Designing a minibinder against an MmcQ/YjbR family DNA-binding protein

The starting design is an 88-residue helical minibinder that meets its target, an MmcQ/YjbR family DNA-binding protein, with three helices and a tail.

Target sequence: MAVIEDVRALGTQLERSYPVYVHGRLKFRVGQIVYVAFSLDESVMGFAFPKEERAALVGGDPRKFQMPSATDLRFNWVHADLASLEPAEARELVVDAWRMVVPQKLARAYDLAHPDGPG

Starting binder: GEESEEENEEFKEELRAEVREAARRYIEENGKDDGLVSAKEFRIILREAGYNIAELFPFEDEDELLSVEEMLERIFEQFDEMDEHLNV

In silico complex, binder last:
């Protein structure tokens, strides 16, 4: 079972990534791009994910993954219940989202330095 | 927030510089005398500039022709919306 502390260090240490709080909710950003965000009670993680693949992800495991709110449907974005994830799984979702928002060179450099993933 | 404002401007300036350079090459190589590109062409330009972010942002009309600066402004407008949205 994952908790926010399983990914907090990762979201602050990935290159160009930094944390911000918006109305008490933690978000990870690269530049202006929000790629991970948490509910106020920290039980739900939203993360960047391709919109065209989102329905399949949620349909495959609806206890783990959920659609975002109606106002957020236009974004490449999906939600996960953190308690339903393994810590390594949660970390990989964070890195996948980060790969979508950084220059390809940084994503490739990370992958070379971490052949077994974020740990 | 205000602690992130410098990061945002640095990111935008870097993106502009890389995209403009890649766009100049693309426009010259493809004979785009009017400097206008489609969304498909802009994604190629972004990829040549070393960015995957085009995959994050849908374009409603794939055939609409815009300047590279207009395409950048559309992406930046979506950045501003992210600050108001994605509140889980």
């Amino acid at each position: 079972m994952a908790v926010i502390e399983d990914v907090r260090a990762l979201g602050t240490q990935l290159e160009r990534s930094y944390p911000v709080y918006v109305h008490g909710r933690l978000k990870f950003r690269v530049g202006q791009i929000v790629y991970v965000a948490f509910s106020l009670d920290e039980s739900v993680m939203g993360f960047a994910f391709p919109k065209e693949e989102r329905a399949a992800l949620v349909g495959g495991d609806p206890r783990k993954f959920q659609m975002p709110s109606a106002t957020d449907l236009r974004f490449n974005w999906v939600h996960a219940d953190l308690a339903s994830l393994e810590p390594a799984e949660a970390r990989e979702l964070v890195v996948d989202a980060w790969r979508m928002v950084v220059p390809q060179k940084l994503a490739r450099a990370y992958d070379l330095a971490h052949p077994d993933g974020p740990g | 927030g205000e602690e992130s404002e410098e990061e945002n401007e640095e990111f935008k300036e870097e993106l502009r510089a890389e995209v403009r350079e890649a766009a100049r090459r693309y426009i010259e190589e493809n004979g785009k005398d009017d400097g206008l590109v489609s969304a498909k062409e802009f994604r190629i330009i972004l990829r040549e500039a070393g960015y995957n972010i085009a995959e994050l942002f849908p374009f409603e009309d794939e055939d609409e022709l815009l300047s590279v600066e207009e395409m950048l402004e559309r992406i930046f407008e979506q950045f501003d919306e992210m600050d108001e949205h994605l509140n889980v």

The binder's first helix lies against the target's Tyr18 and Val30 to Ile33, and its third reaches Asn76 and Met100 to Gln104. Its fourth helix runs past the target's Ile33, Arg74 and Phe75, while the tail settles onto strands around Trp77. All structures and outcomes here are computed, so real binding may differ.

1. What happens when the binder takes proline 58 to aspartate and methionine 82 to glutamine? The proline grazes the target's Lys51 and Arg74, and the methionine rests against its Ile33 and Phe75. Result: The variant comes out ahead in the prediction and becomes the running best. Asp58 forms a salt bridge with target Lys51, while Gln82 keeps only the Phe75 contact. The new charge pair may help, though neither replacement is tested alone.

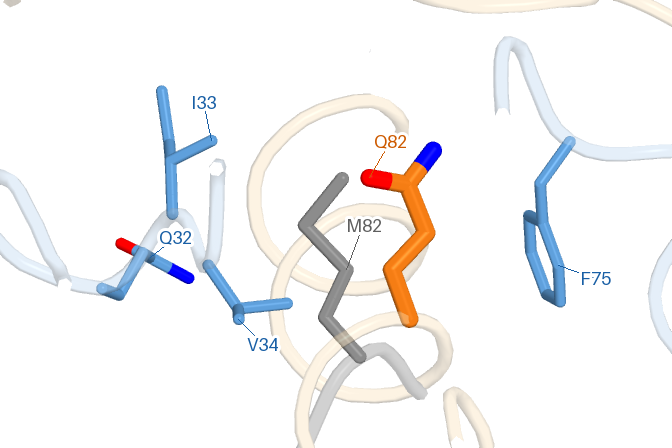
Methionine 82 to glutamine, with the old side chain gray, the new one orange, and target Gln32, Ile33, Val34 and Phe75 blue. Only one of the repeated predictions is pictured each time, with dashes for its possible hydrogen bonds; the text goes by what most predictions agree on, which may be fewer bonds.

2. How about glutamate 14 to glutamine with leucine 86 to glutamine? The glutamate pairs with target Arg16, and the leucine nestles among target Asp72, Phe75 and Trp77. Result: Predicted binding is much weaker. Gln14 offers Arg16 only a hydrogen bond, and Gln86 retains just Trp77 of those three neighbors. Losing both a charge pair and nonpolar packing is a likely cause.

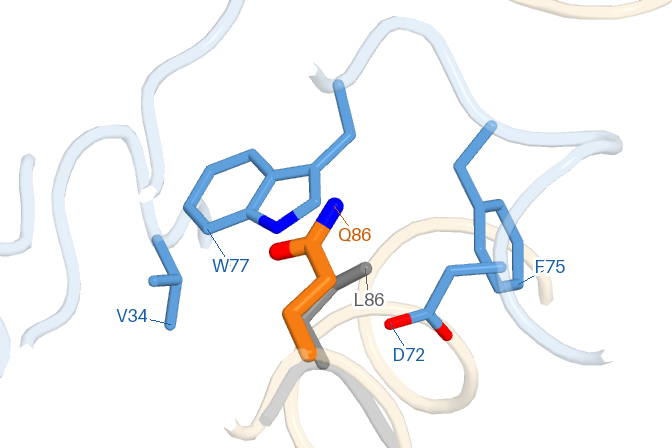
Leucine 86 to glutamine, beside target Asp72, Phe75 and Trp77.

3. What follows from lysine 12 to alanine and leucine 56 to glutamine? The lysine brushes target Gln32; the leucine contacts target Asn76 and Met100. Result: The prediction is about level, and the running best stands. Gln56 hydrogen-bonds to Asn76 but leaves Met100. Binder Asp58 loses its salt bridge while binder Glu7 gains one with target Arg16, so the changes may offset each other.

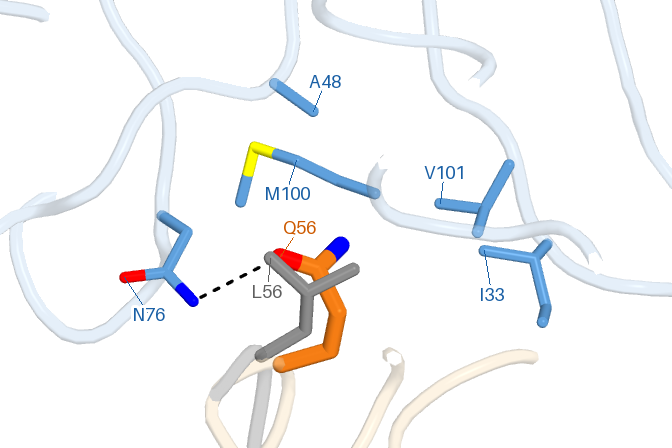
Leucine 56 to glutamine, near target Ile33, Asn76 and Met100.

4. Consider glutamate 81 to tyrosine and glutamine 82 to lysine: what changes? Both original residues touch target Phe75, and the glutamate also forms a salt bridge with target Arg74. Result: The calculation strongly disfavors the variant. Both newcomers reach Phe75, but the bridge is gone, and a lysine near Arg74 may add repulsion.

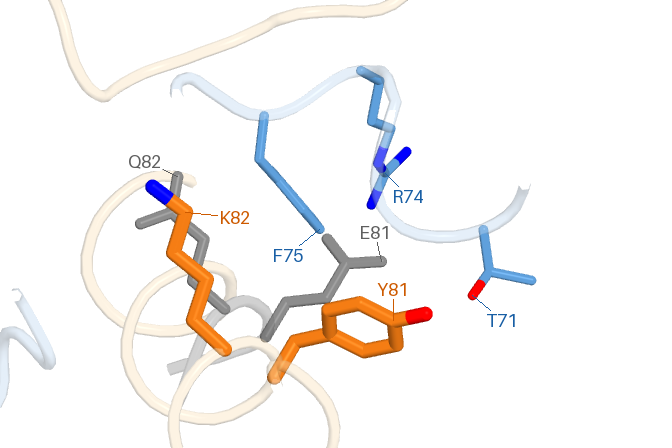
Glutamate 81 to tyrosine and glutamine 82 to lysine, with target Thr71, Arg74 and Phe75.

5. What about phenylalanine 79 to glutamine and glutamate 81 to glutamine? The ring lies against target Gln32 and Ile33, and the acid pairs with target Arg74. Result: This variant falls far behind in the prediction. Gln79 keeps the same neighbors, but Gln81 has no lasting contact. Glutamine resembles glutamate in shape, so the missing charge is one suspect; the lost ring is another.

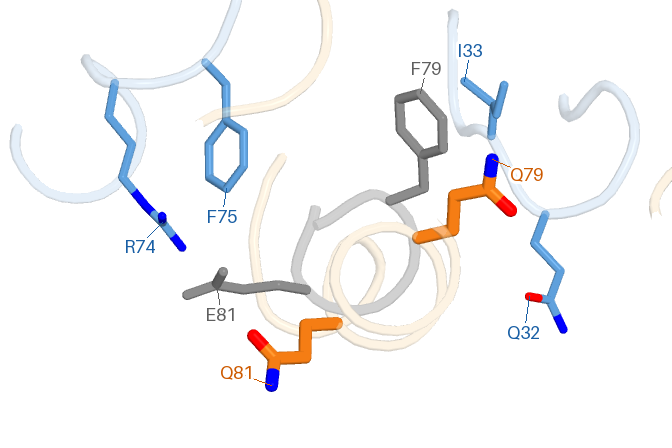
Phenylalanine 79 and glutamate 81, each to glutamine, with target Gln32, Ile33, Arg74 and Phe75.

6. How do leucine 56 to isoleucine and leucine 86 to arginine fare? The first leucine meets target Asn76 and Met100, the second target Asp72, Phe75 and Trp77. Result: Predicted binding is weaker. Ile56 only skims the surface, perhaps because it branches closer to the backbone. Arg86 contacts target Val34 and Trp77 but loses Phe75 and forms no salt bridge with Asp72.

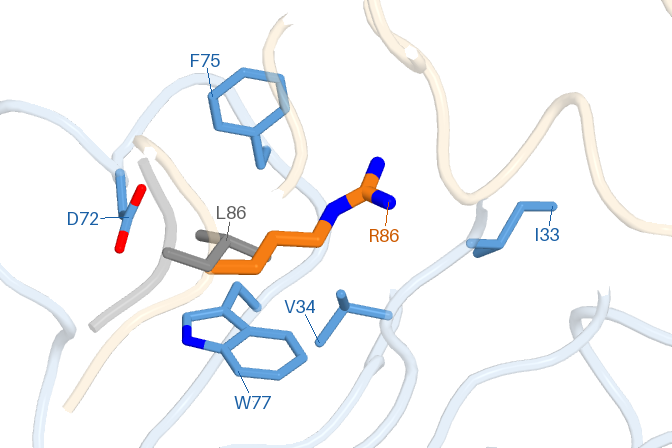
Leucine 86 to arginine, among target Val34, Asp72, Phe75 and Trp77.

7. What comes of aspartate 58 to glycine with glutamate 81 to tryptophan? These acids pair with target Lys51 and Arg74, respectively. Result: The variant is heavily disfavored by the calculation, which cannot place the binder reliably. New contacts therefore cannot be read, but removing two salt bridges together is a plausible cause.

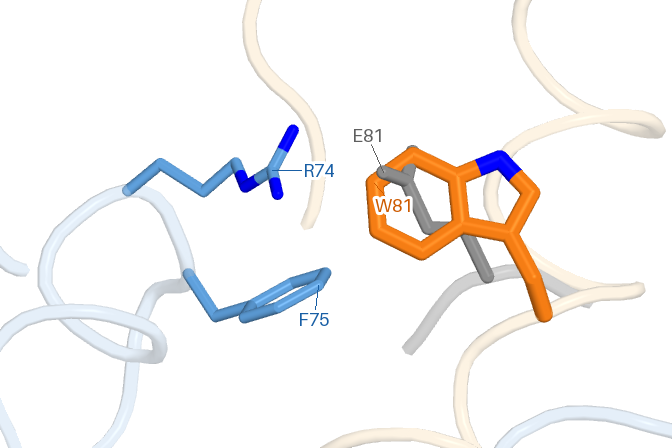
Glutamate 81 to tryptophan, with target Arg74 and Phe75.

8. Where do phenylalanine 79 to leucine and leucine 86 to histidine lead? The phenylalanine touches target Gln32 and Ile33, and the leucine sits by target Phe75 and Trp77. Result: The pair comes out well behind in the prediction. Both new residues keep those neighbors, so the contacts explain little. A smaller side chain at 79 or a more polar one at 86 may fit less snugly.

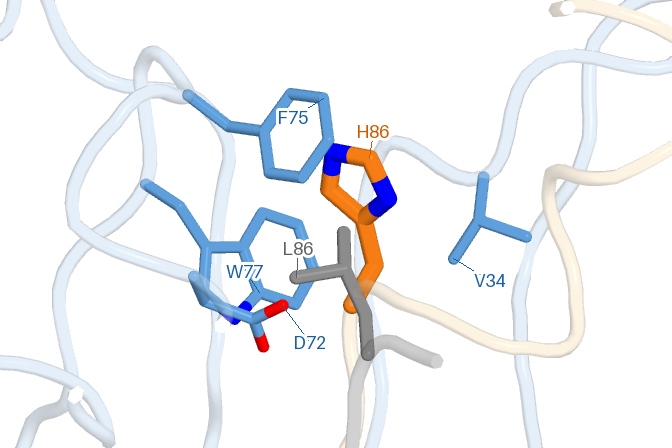
Leucine 86 to histidine, beside target Val34, Phe75 and Trp77.

9. What is the effect of phenylalanine 11 to tyrosine and leucine 56 to arginine? The ring covers target Gly31 to Ile33, and the leucine meets target Asn76 and Met100. Result: The calculation disfavors this variant. Tyr11 and Arg56 hydrogen-bond to the target backbone at Val101 and Val34, respectively. Those bonds apparently fail to repay the lost packing at 56 and the loss of binder Asp58's salt bridge.

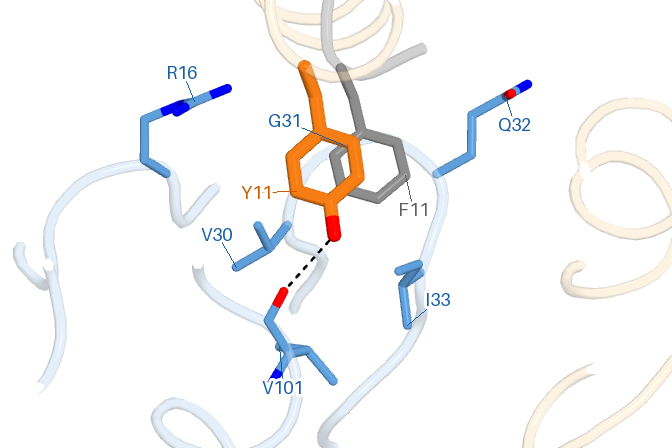
Phenylalanine 11 to tyrosine, near target Val30, Gly31, Ile33 and Val101.

10. What do phenylalanine 57 to tryptophan and leucine 86 to phenylalanine do? The former hardly reaches target Asn76; the latter lies among target Asp72, Phe75 and Trp77. Result: Binding is predicted to weaken. Trp57 makes no consistent contact, while Phe86 keeps those neighbors and adds target Val34. Binder Glu81 loses its salt bridge, suggesting that the added bulk disturbs nearby contacts.

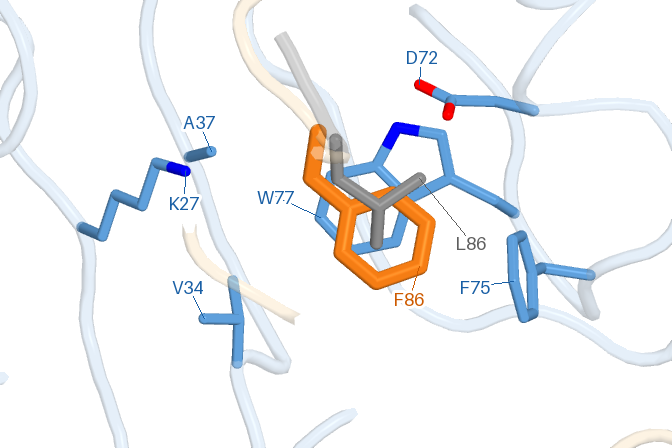
Leucine 86 to phenylalanine, among target Val34, Asp72, Phe75 and Trp77.

11. How does the binder respond to tyrosine 51 to phenylalanine and isoleucine 53 to methionine? The tyrosine leans on target Pro103 and the isoleucine on target Val101. Result: It comes out behind in the prediction. Phe51 keeps Pro103 and gains a backbone hydrogen bond to target Gln104, while Met53 trades Val101 for target Ile33. These contacts give no clear explanation.

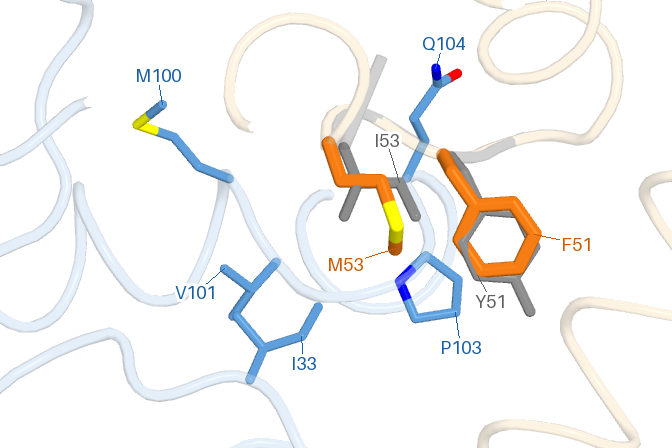
Isoleucine 53 to methionine and tyrosine 51 to phenylalanine, with target Ile33, Val101 and Pro103.

12. What if the replacements are glutamate 14 to tyrosine and phenylalanine 57 to glutamine? The acid pairs with target Arg16, and the ring grazes target Asn76. Result: Predicted binding is far weaker, with no trustworthy arrangement of the complex. The lost charge may matter, as may a polar residue where the ring could support the binder's fold.

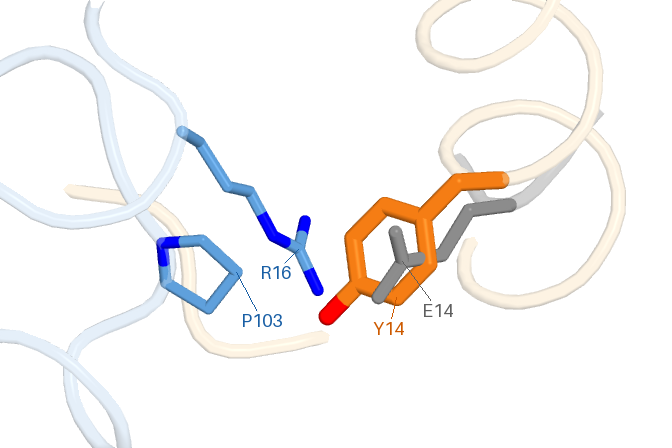
Glutamate 14 to tyrosine, with target Arg16 and Pro103.

13. How about glutamate 55 to isoleucine with phenylalanine 57 to leucine? The glutamate hydrogen-bonds to target Asn76 through its backbone, and the ring just reaches the same residue. Result: The variant comes out far ahead in the prediction and becomes the running best. Ile55 nestles against target Pro50 and Met100, binder Leu56 gains target Ala48, and Leu57 remains marginal. Covering this nonpolar patch probably helps, although the two replacements cannot be separated.

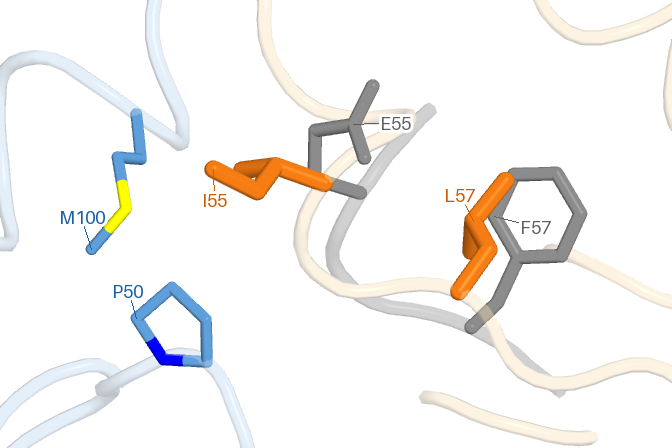
Glutamate 55 to isoleucine and phenylalanine 57 to leucine, with target Pro50 and Met100.

14. What follows from glutamate 14 to tryptophan and aspartate 58 to histidine? The acids pair with target Arg16 and Lys51, respectively, and the aspartate also hydrogen-bonds to target Asn76. Result: The calculation strongly disfavors the pair. Trp14 lies against target Arg16 and Pro103, and His58 hydrogen-bonds to Lys51. Such contacts seem poor substitutes for two salt bridges.

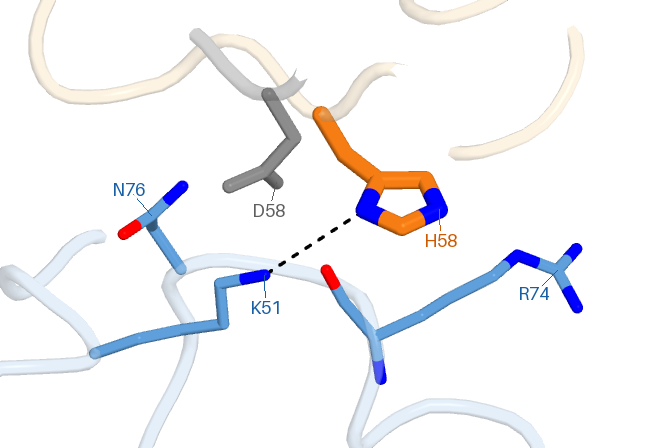
Aspartate 58 to histidine, near target Lys51, Arg74 and Asn76.

15. What happens with leucine 56 to phenylalanine and aspartate 83 to glutamate? The leucine now contacts target Ala48, Asn76 and Met100, while the aspartate bridges target Lys27 and Arg29. Result: Predicted binding is much weaker. Phe56 makes only glancing contact, binder Ile55 leaves target Pro50, and Glu83 keeps only the Arg29 salt bridge. Both side chains may be too large for their sites.

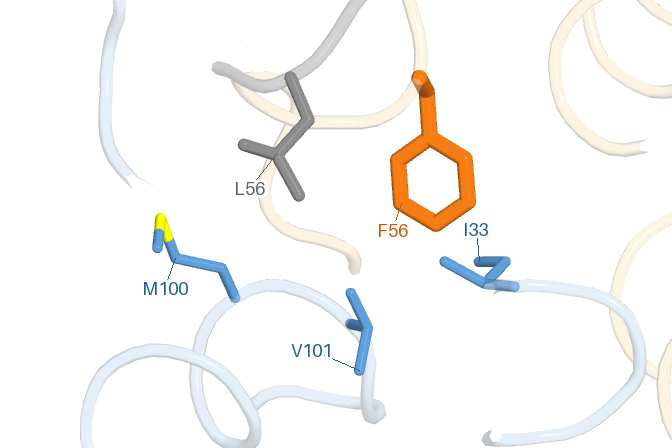
Leucine 56 to phenylalanine, with the old binder laid onto the new pose, near target Ile33, Met100 and Val101.

16. How do asparagine 52 to serine and leucine 56 to tyrosine compare? The asparagine hydrogen-bonds to target Gln104, and the leucine sits by target Ala48, Asn76 and Met100. Result: They land far behind in the prediction. Ser52 loses Gln104, and Tyr56 leaves Met100 while bonding to the backbone of target Val34. Binder Ile55 again loses target Pro50, suggesting that a ring at 56 displaces it.

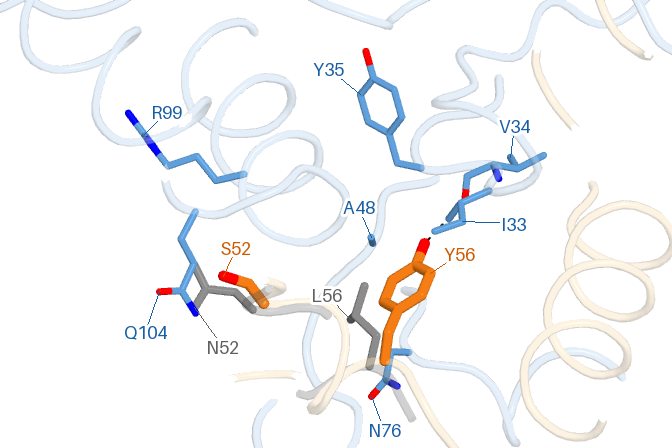
Leucine 56 to tyrosine and asparagine 52 to serine, with target Val34, Ala48, Asn76 and Gln104.

17. What comes of serine 4 to leucine and glycine 50 to histidine? The serine skims target Tyr18, Val20 and Arg29; the glycine shares a backbone hydrogen bond with target Gln104. Result: The variant is strongly disfavored by the calculation. Leu4 and His50 press against Tyr18 and Gln104, respectively, but binder Glu7 and Tyr51 lose their contacts with those residues. Crowding may be responsible, or the loop may need glycine's flexibility.

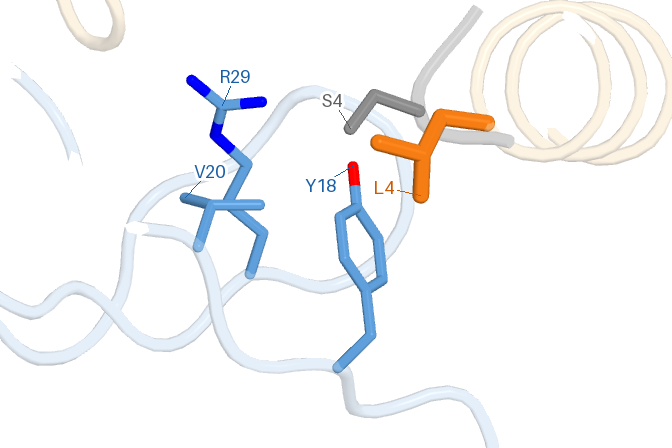
Serine 4 to leucine, beside target Tyr18, Val20 and Arg29.

18. What about phenylalanine 11 to leucine and leucine 57 to glutamine? The ring covers target Val30, Gly31 and Ile33, while the leucine brushes target Asn76. Result: Binding is predicted to be far weaker. Gln57 gains hydrogen bonds to Asn76, but Leu11 touches only target Arg16, and the binder's Glu7 and Asn8 lose contacts too. The ring may help seat the first helix.

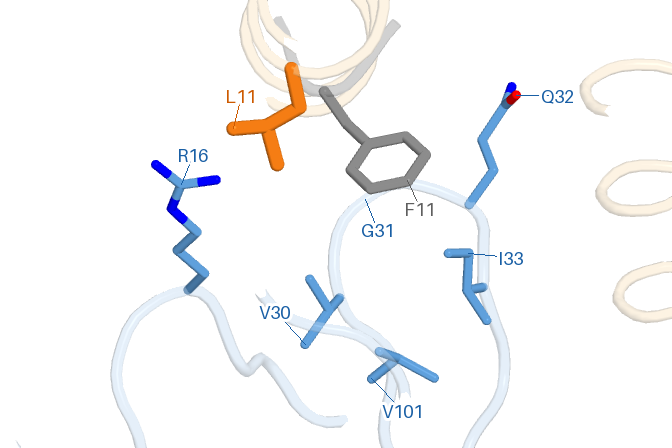
Phenylalanine 11 to leucine, with target Arg16, Val30, Gly31 and Ile33.

19. Where do asparagine 8 to leucine and glutamate 81 to tryptophan lead? The asparagine hydrogen-bonds to target Tyr18 and the Gln32 backbone, and the glutamate pairs with target Arg74. Result: The variant trails far behind in the prediction. Leu8 rests against target Gly31 and Gln32, and Trp81 against target Phe75. Nonpolar contact apparently cannot replace the polar bonds lost here.

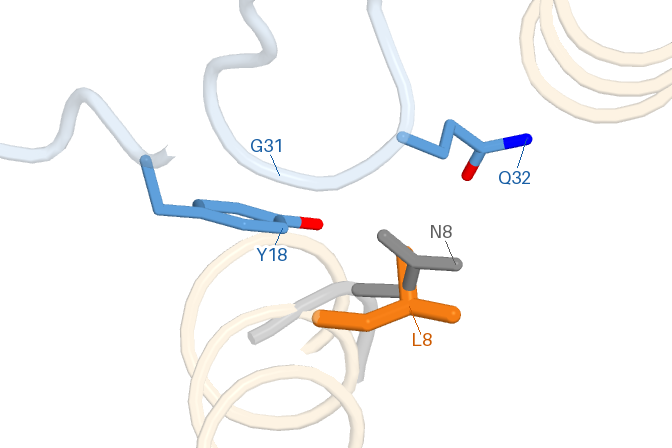
Asparagine 8 to leucine, near target Tyr18, Gly31 and Gln32.

The best design overall is variant 13, far ahead of the start in the prediction and with a confidently modelled interface. It carries Asp58 and Gln82 from variant 1, plus Ile55 and Leu57.

Final binder: GEESEEENEEFKEELRAEVREAARRYIEENGKDDGLVSAKEFRIILREAGYNIAILLDFEDEDELLSVEEMLERIFEQFDEQDEHLNV

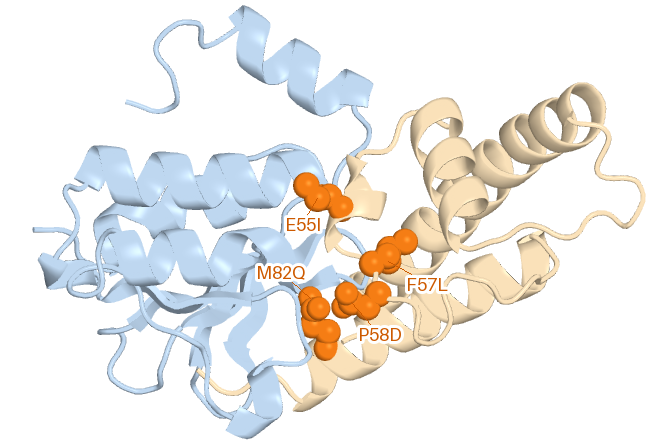
The whole final complex, with the target pale blue, the binder pale orange and side chains that differ from the start as orange spheres.

What does this target want? Because replacements always come in pairs, each preference is an inference. The predictions favor binder acids facing the target's positive charges: Glu14 at Arg16, Asp58 at Lys51, Glu81 at Arg74, and Asp83 at Lys27 and Arg29. They favor medium-sized nonpolar side chains at binder positions 55 and 56, over the target's Pro50, Ala48 and Met100, and leucine at 86, beside its Phe75 and Trp77. The binder's Phe11 and Phe79 cover target Ile33, while its Asn8 and Asn52 supply hydrogen bonds. Binder Val88, never varied, makes broad contact with the target's strands.

The predictions argue against neutralizing those acids, putting rings at binder position 56, replacing Leu86, or shrinking Phe11 and Phe79. Extra contacts are not favored when they come at the expense of these charge pairs and close nonpolar fits.